# Side chains at the interface of a minibinder and a flavin reductase-like protein

The starting design is a 63-residue minibinder with three helices, and it has no reliably predicted way of sitting on its target, a bacterial flavin reductase like domain-containing protein.

Target: MQEDWIKTLGKMTYGIYVLTSYHKEAVNGMIASWVSQISYDPLLIMAAVHPNRYSHQLIEKSGCFALHVIDRQQMEFLARFKGPDPKSKFSSVQWARGKTGCPILSECMAYLECNVIARYTPGNHTLFLGEVVGAQSFSDGTPFASLDYKGVYLGEK

Starting binder: SDILKEFDFDGYDEKYVEAFKEEANKIIKKGLTEEAKKELMDLFDKYMDDWPDSYFFLQLLNR

In silico complex, binder last:
Amino acid sequence: MQEDWIKTLGKMTYGIYVLTSYHKEAVNGMIASWVSQISYDPLLIMAAVHPNRYSHQLIEKSGCFALHVIDRQQMEFLARFKGPDPKSKFSSVQWARGKTGCPILSECMAYLECNVIARYTPGNHTLFLGEVVGAQSFSDGTPFASLDYKGVYLGEK
Amino acid sequence: SDILKEFDFDGYDEKYVEAFKEEANKIIKKGLTEEAKKELMDLFDKYMDDWPDSYFFLQLLNR
């Protein structure tokens, strides 16, 4: 019965983003999908992050995160953010600090910078609620979504 | 184990995949209890840092 629930929940769809944050010199980027706009006044984004992720402590310490919208054709760029080593991730991409201090990846469709205004841990993920304090779009295209990811990575998927 | 053979690790650095598999096999040898599945998810998240893959791995563990 619970196995059927997990399969059913797997039918939900999500956008796929690269989430970045920092603390002092330390930076990380991770592939994130439990992300949504949750308010337009104030303009709020929720990002759910598991406490075991390195980015979790970075967000807690900086009070900030950035989200990058990736084009569906950018699978290889997205894949650069897999794995545990922040140095290898950021040595292979073009980036600079944004106004919040978060790493901003220039090879994206768009990005948002957020200041964390609240957090909740109702389950095994912290829900970071961020107020949008910066936004920029670079290109028009089709955002990467969960259907694009599943269709490529697990065989026929 | 068979579970680790079913997951597609393409796109990951091979040395971290091998490290993950080595630690994961030690957990799997203890039996695939609910506690072991939680340990495997924590381990996967540590090495992979990729939420969609984490969810796919969770689905695999619960087959």

Every structure here, and every gain, loss or neutral effect, is a computational estimate rather than a measurement. Each step makes its swaps in the binder, working from the best design so far.

## The binder's helices and loops

Problem: What happens with alanine in place of Met48 and arginine in place of Phe56?

Solution: The pair is expected to help, and both swaps carry forward. A definite pose appears: Ala48's backbone hydrogen-bonds to target Arg53, and Arg56, on helix 3, rests against target Gly151 and Val152. Neither swap can be credited alone.

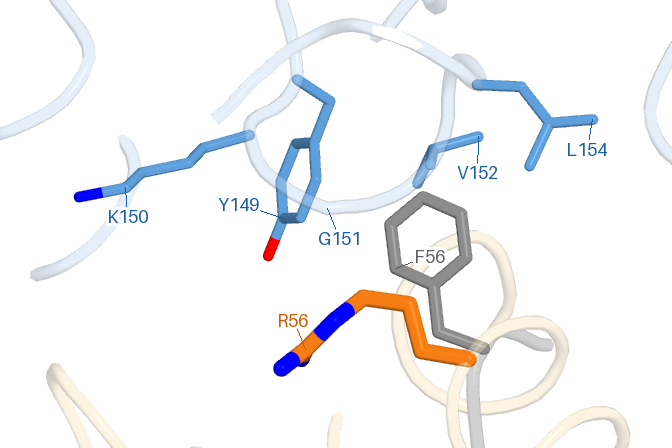
Arginine (orange) in place of Phe56 (gray), near target Tyr149, Gly151 and Val152 (blue). Dashes in these pictures mark polar contacts in a single prediction; only those that persist from model to model count as bonds in the text.

Problem: What about lysine in place of Tyr16 and tyrosine in place of Leu58?

Solution: These are expected to hurt greatly. Tyr16, on helix 1, lies against target Pro84 and Asp85, and Leu58, on helix 3, against target Ile6. With both replaced, the binder's placement becomes uncertain.

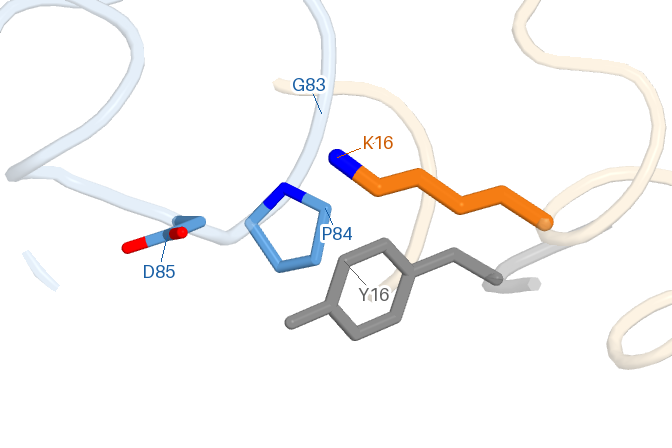
Lysine in place of Tyr16, near target Gly83, Pro84 and Asp85.

Problem: How do glutamine in place of Tyr12 and valine in place of Pro52 fare?

Solution: They are expected to hurt badly, leaving no dependable pose. Loop residue Tyr12 meets target Lys82 and Gly83, while Pro52 nestles against target Ile16, Tyr149 and Val152. Either ring may supply a shape its replacement lacks.

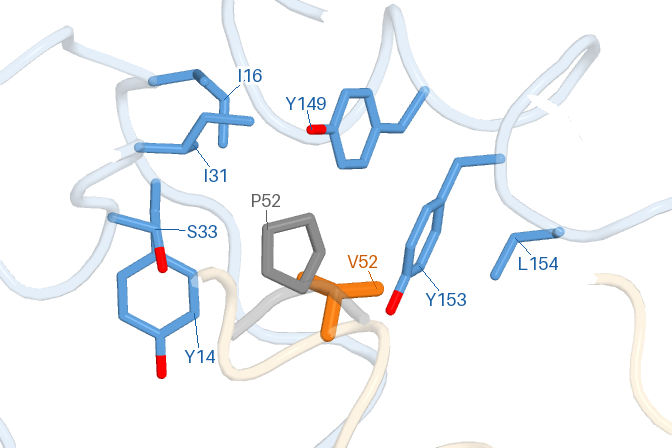
Valine in place of Pro52, near target Tyr14, Ile16 and Tyr149.

Problem: What follows from asparagine in place of Asp50 and glycine in place of Asn62?

Solution: This step is expected to hurt, and the pose is doubtful. Asp50 hydrogen-bonds from a loop to target His125, and Asn62 touches target Ile6. Losing the former's charge or the latter's side chain could be responsible.

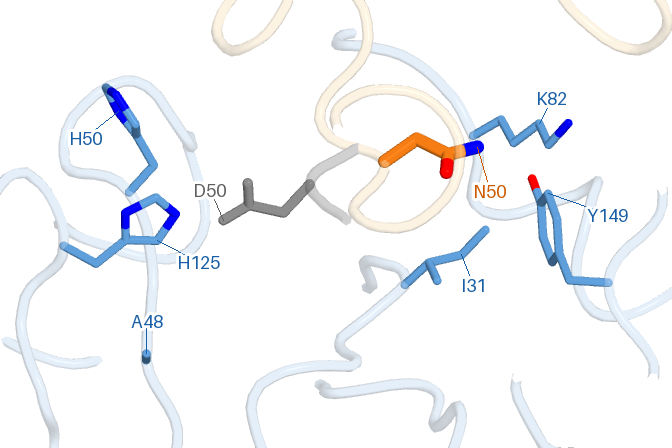
Asparagine in place of Asp50, overlaid on the earlier pose near target His50 and His125.

Problem: And tyrosine in place of Pro52?

Solution: By itself, it is expected to hurt severely, and no clear pose remains. Proline suits the start of helix 3, and its niche by target Ile16, Tyr149 and Val152 may be too tight for tyrosine.

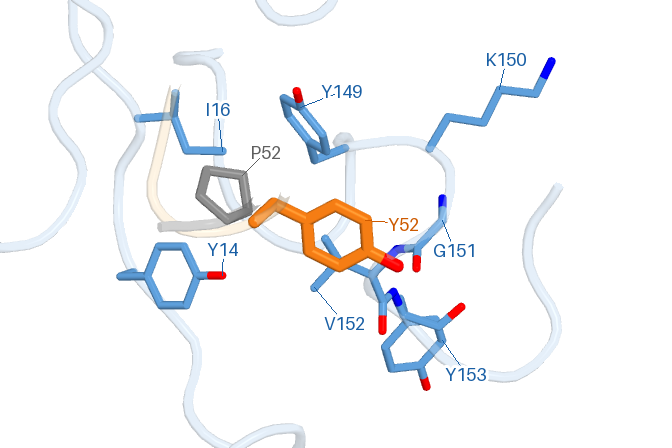
Tyrosine in place of Pro52, overlaid on the earlier pose near target Ile16, Tyr149 and Val152.

Problem: Suppose we put isoleucine in place of Asp49 and tyrosine in place of Asp53?

Solution: Together they are expected to hurt greatly. Asp49 forms a salt bridge with target Arg53 and hydrogen-bonds to target Ile31's backbone; Asp53 pairs with target Lys82 and hydrogen-bonds to target Tyr149. The variant cannot be placed reliably, perhaps because neutral side chains leave those positive charges unpaired.

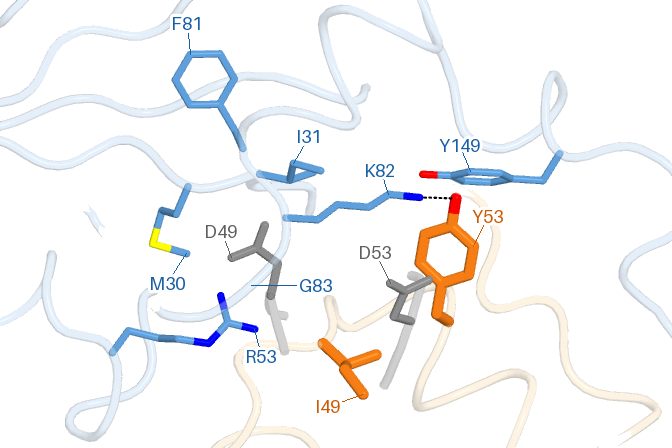
Isoleucine in place of Asp49 and tyrosine in place of Asp53, near target Arg53, Lys82 and Tyr149.

## Along binder helices 2 and 3

Problem: What does tryptophan in place of Glu34 do?

Solution: It is expected to hurt. This helix 2 position goes from grazing target Met1 to leaning on it, but Asp42 loses its backbone hydrogen bond to target Asn52, and Pro52 leaves target Val152. The new contact may not repay those losses.

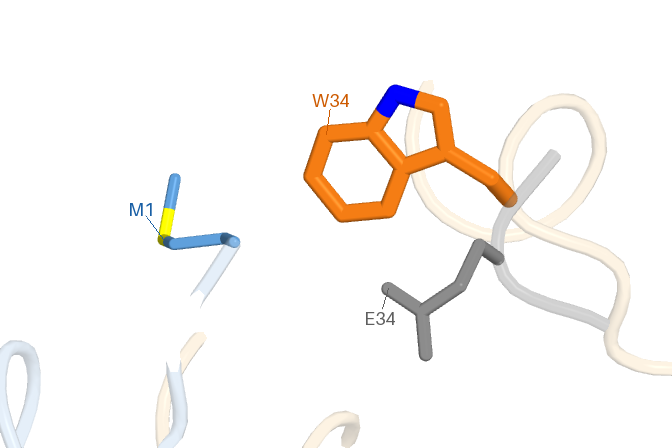
Tryptophan in place of Glu34, near target Met1.

Problem: What comes of tyrosine in place of Lys46 and glutamine in place of Tyr55?

Solution: The combination is expected to hurt, and its pose is unresolved. Lys46 only brushes the target, whereas Tyr55 lies against target Ile6, Gly10 and Val152 and hydrogen-bonds to that isoleucine's backbone. Losing Tyr55 is the likelier cause, though it is not tested alone.

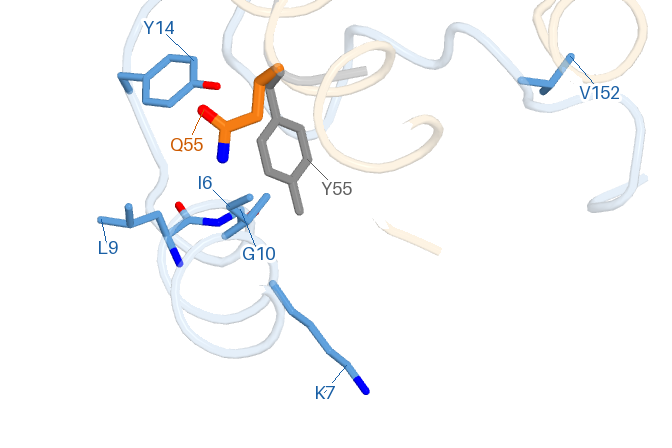
Glutamine in place of Tyr55, near target Ile6, Gly10 and Val152.

Problem: How does lysine in place of Asp53 fare?

Solution: Reversing this charge is expected to hurt. No trustworthy pose survives, plausibly because the salt-bridge partner of target Lys82 now repels it.

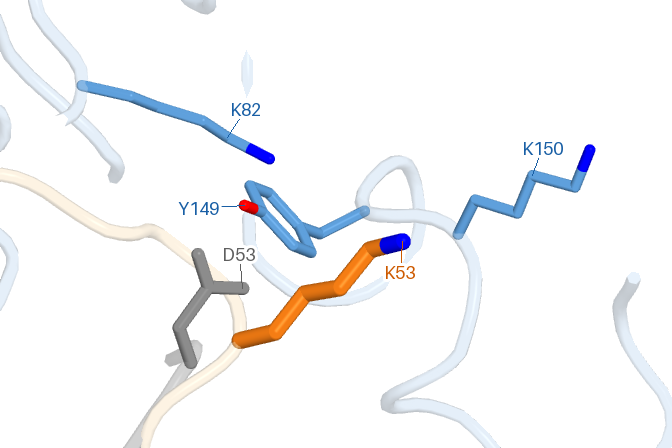
Lysine in place of Asp53, overlaid on the earlier pose near target Lys82, Tyr149 and Lys150.

Problem: What about methionine in place of Tyr47?

Solution: This swap is expected to help and joins the best design so far. Both side chains merely skim target Gly83 and Pro84, so the benefit may be indirect. Among other adjustments, Ala48 gains a backbone hydrogen bond with target Gly83, and Asp45 shifts its packing from target His50 to target Arg53.

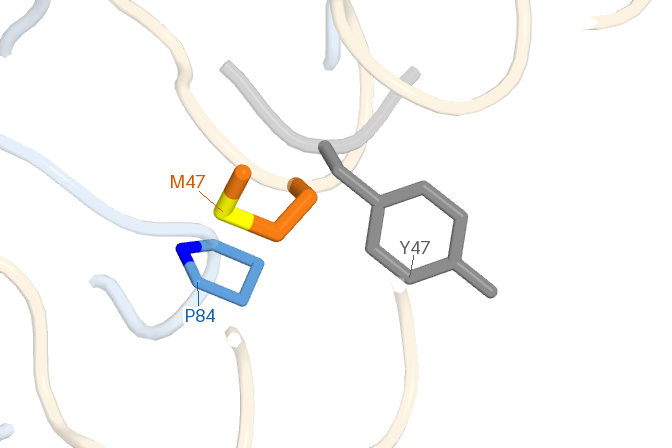
Methionine in place of Tyr47, near target Pro84.

Problem: What happens with leucine in place of Asp49 and proline in place of Leu58?

Solution: They are expected to hurt severely, with no settled pose. Leucine cannot reproduce Asp49's current hydrogen bond to target Asn28 or salt bridge with target Lys89. Leu58 now hardly reaches the target, but proline could disrupt helix 3.

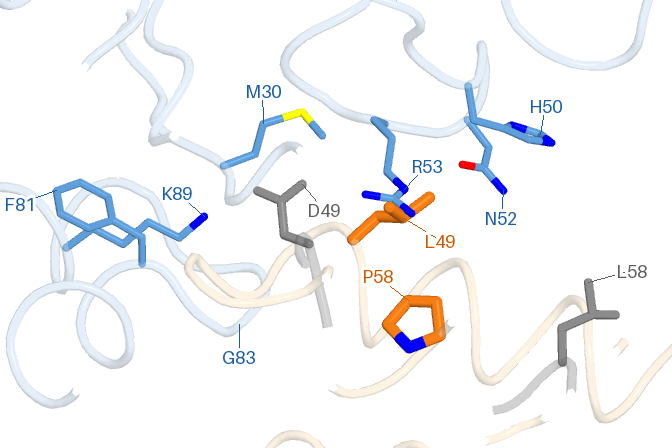
Leucine in place of Asp49 and proline in place of Leu58, overlaid on the earlier pose with target Met30, Arg53 and Lys89.

Problem: And methionine in place of Ala48?

Solution: Restoring methionine is expected to hurt. The backbone hydrogen bond with target Gly83 persists, and Tyr16 and Arg56 even gain contacts, so the contacts do not explain the result.

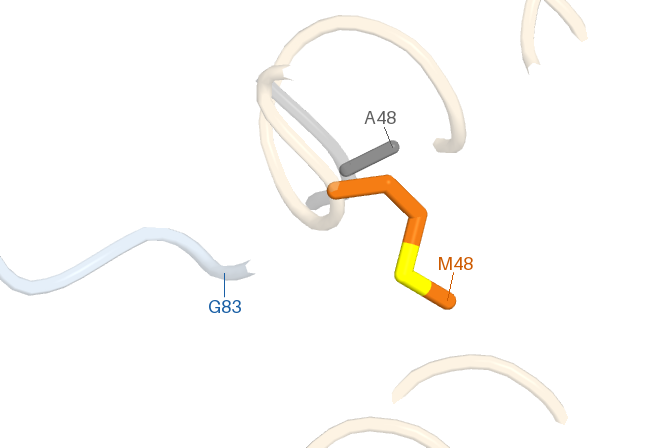
Methionine in place of Ala48, near target Gly83.

Problem: What follows from methionine in place of Tyr12 and proline in place of Asp53?

Solution: This pair is expected to hurt badly, and placement becomes unreliable. Both original residues engage target Lys82, Tyr12 by packing and Asp53 by charge. Proline removes that charge and may also strain the backbone.

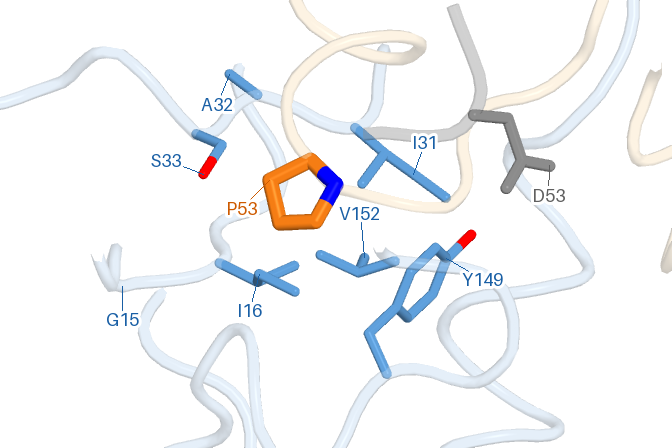
Proline in place of Asp53, overlaid on the earlier pose near target Ile16, Ser33 and Tyr149.

Problem: Suppose we put glutamine in place of Asp45 and methionine in place of Ala48?

Solution: These are expected to help greatly, and both are kept. Position 45 trades its salt bridge with target Arg53 for packing against target His50, and the backbones of Gln45 and Met48 hydrogen-bond to that arginine. Asp10, Tyr12 and Tyr16 gain contacts along target Lys82 to Asp85. Since Met48 alone is unfavorable, glutamine appears to make the difference, at least alongside methionine.

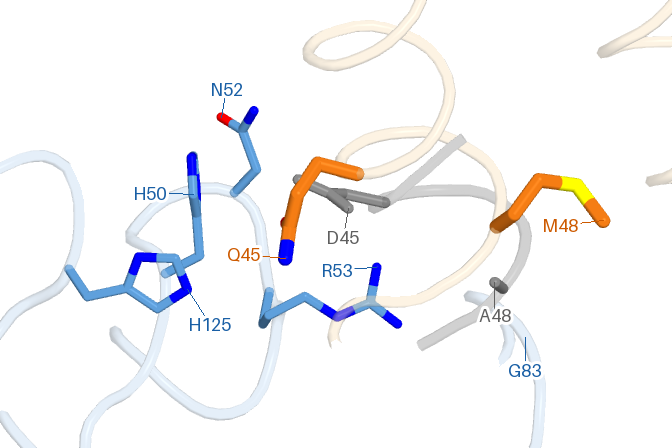
Glutamine in place of Asp45 and methionine in place of Ala48, near target His50, Arg53 and Gly83.

## Facing the target's first helix and surface loops

Problem: How do glutamine in place of Lys46 and phenylalanine in place of Tyr55 fare?

Solution: They are expected to hurt considerably. Phe55 still touches the target helix but lacks the hydroxyl that can bond to the backbone of target Ile6 and Gly10. Gln46 only grazes target Asn52, and Asp8 loses its salt bridge with target Lys150. Either swap may contribute.

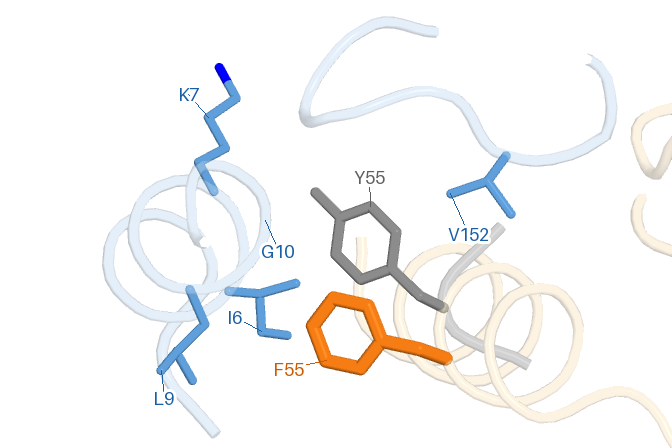
Phenylalanine in place of Tyr55, near target Ile6, Leu9 and Gly10.

Problem: What comes of aspartate in place of Tyr16 and phenylalanine in place of Met48?

Solution: The step is expected to hurt greatly, and the binder shifts. Phe48 keeps the backbone bond to target Arg53, but position 16 loses its packing and hydrogen bond with target Asp85, possibly through repulsion between like charges.

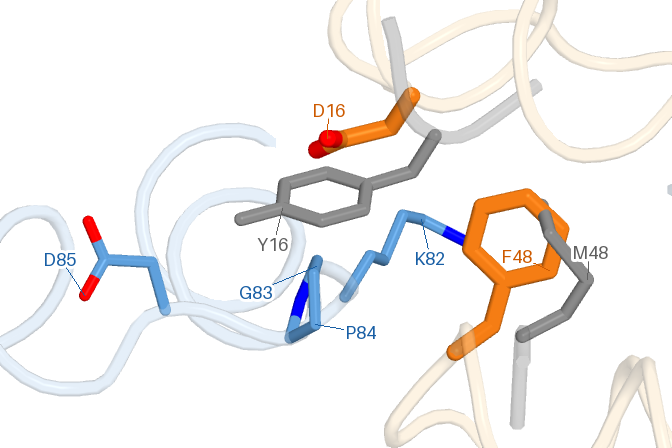
Aspartate in place of Tyr16 and phenylalanine in place of Met48, with target Lys82 through Asp85.

Problem: What does serine in place of Asp10 do?

Solution: It is expected to make little difference and is not kept. This loop position bonds to target Lys82 through its backbone, which serine also does, probably explaining the tolerance. Asp8's salt bridge with target Lys150 disappears at no evident cost.

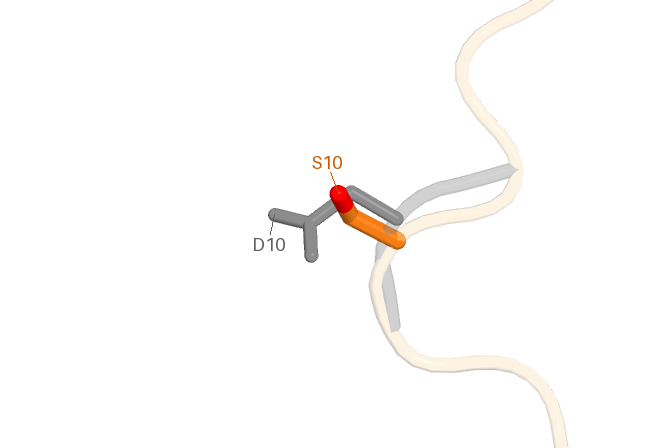
Serine in place of Asp10, with no target residue near enough to draw.

Problem: What about leucine in place of Met48 and valine in place of Tyr55?

Solution: Together they are expected to hurt severely, leaving no convincing pose. Leucine could in principle retain the backbone bond to target Arg53, but valine has neither tyrosine's reach nor its hydroxyl for target Ile6 and Gly10. The two effects are not separated.

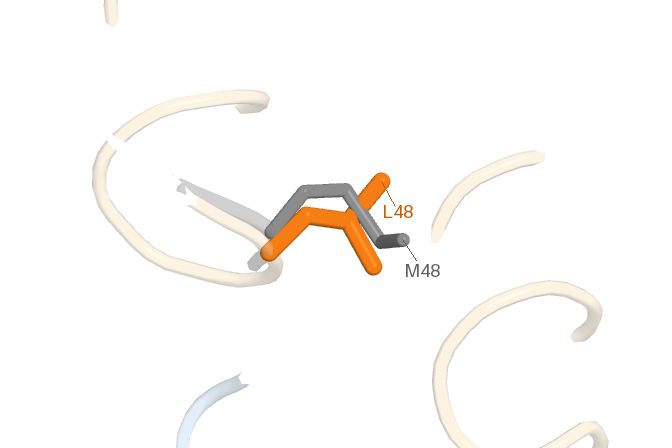
Leucine in place of Met48, with no target residue near enough to draw.

Problem: What happens with asparagine in place of Gln45 and tryptophan in place of Met47?

Solution: These swaps are expected to hurt badly. The shorter Asn45 rests on target Arg53 instead of target His50, and Trp47 presses against target Pro84. Asp10 and Asp50 lose their hydrogen bonds to target Lys82 and His125, suggesting that the wider fit is disturbed.

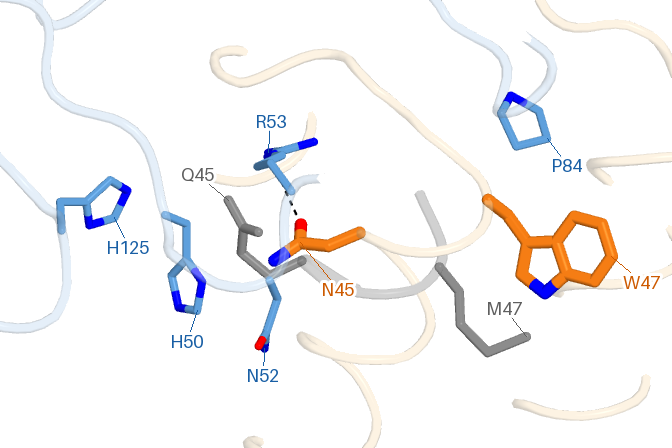
Asparagine in place of Gln45 and tryptophan in place of Met47, near target His50, Arg53 and Pro84.

## The whole interface

The best design overall: SDILKEFDFDGYDEKYVEAFKEEANKIIKKGLTEEAKKELMDLFQKMMDDWPDSYRFLQLLNR

It carries glutamine in place of Asp45, methionine in place of Tyr47 and arginine in place of Phe56, with Met48 restored. It is predicted to bind far better than the start, in a well-defined pose.

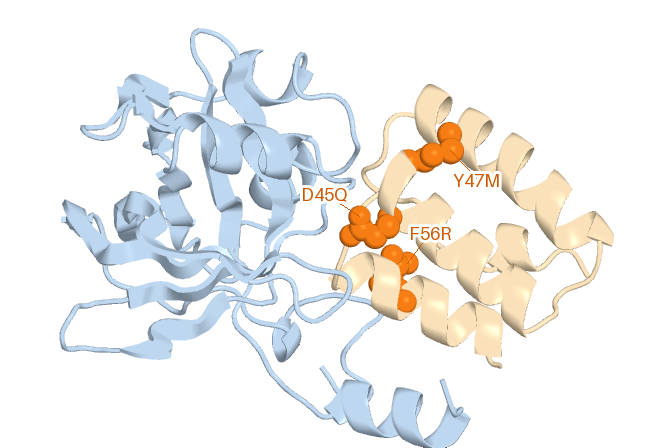
The final complex, with the target pale blue, the binder pale orange and side chains differing from the start as orange spheres.

The predictions favor acidic side chains at binder positions 49 and 53, facing target Arg53 and Lys82, and Asp50 beside target His125. Between them, Trp51 lies against target Tyr14 and Trp34, though it is never varied, and compact Pro52 fits against target Tyr14 and Tyr149.

They also favor tyrosines: Tyr55 packs and hydrogen-bonds along the target's first helix, while Tyr12 and Tyr16 cover the target loop from Lys82 to Asp85. That evidence comes from paired swaps, as does the support for Arg56. On helix 2, the preferred combination is neutral Gln45 with flexible Met47 and Met48.

The changes to avoid are bulk at binder position 52, positive charge at 53 and, probably, new prolines within helix 3. An added contact is no guarantee either: tryptophan at 34 touches more of the target locally, yet is expected to hurt.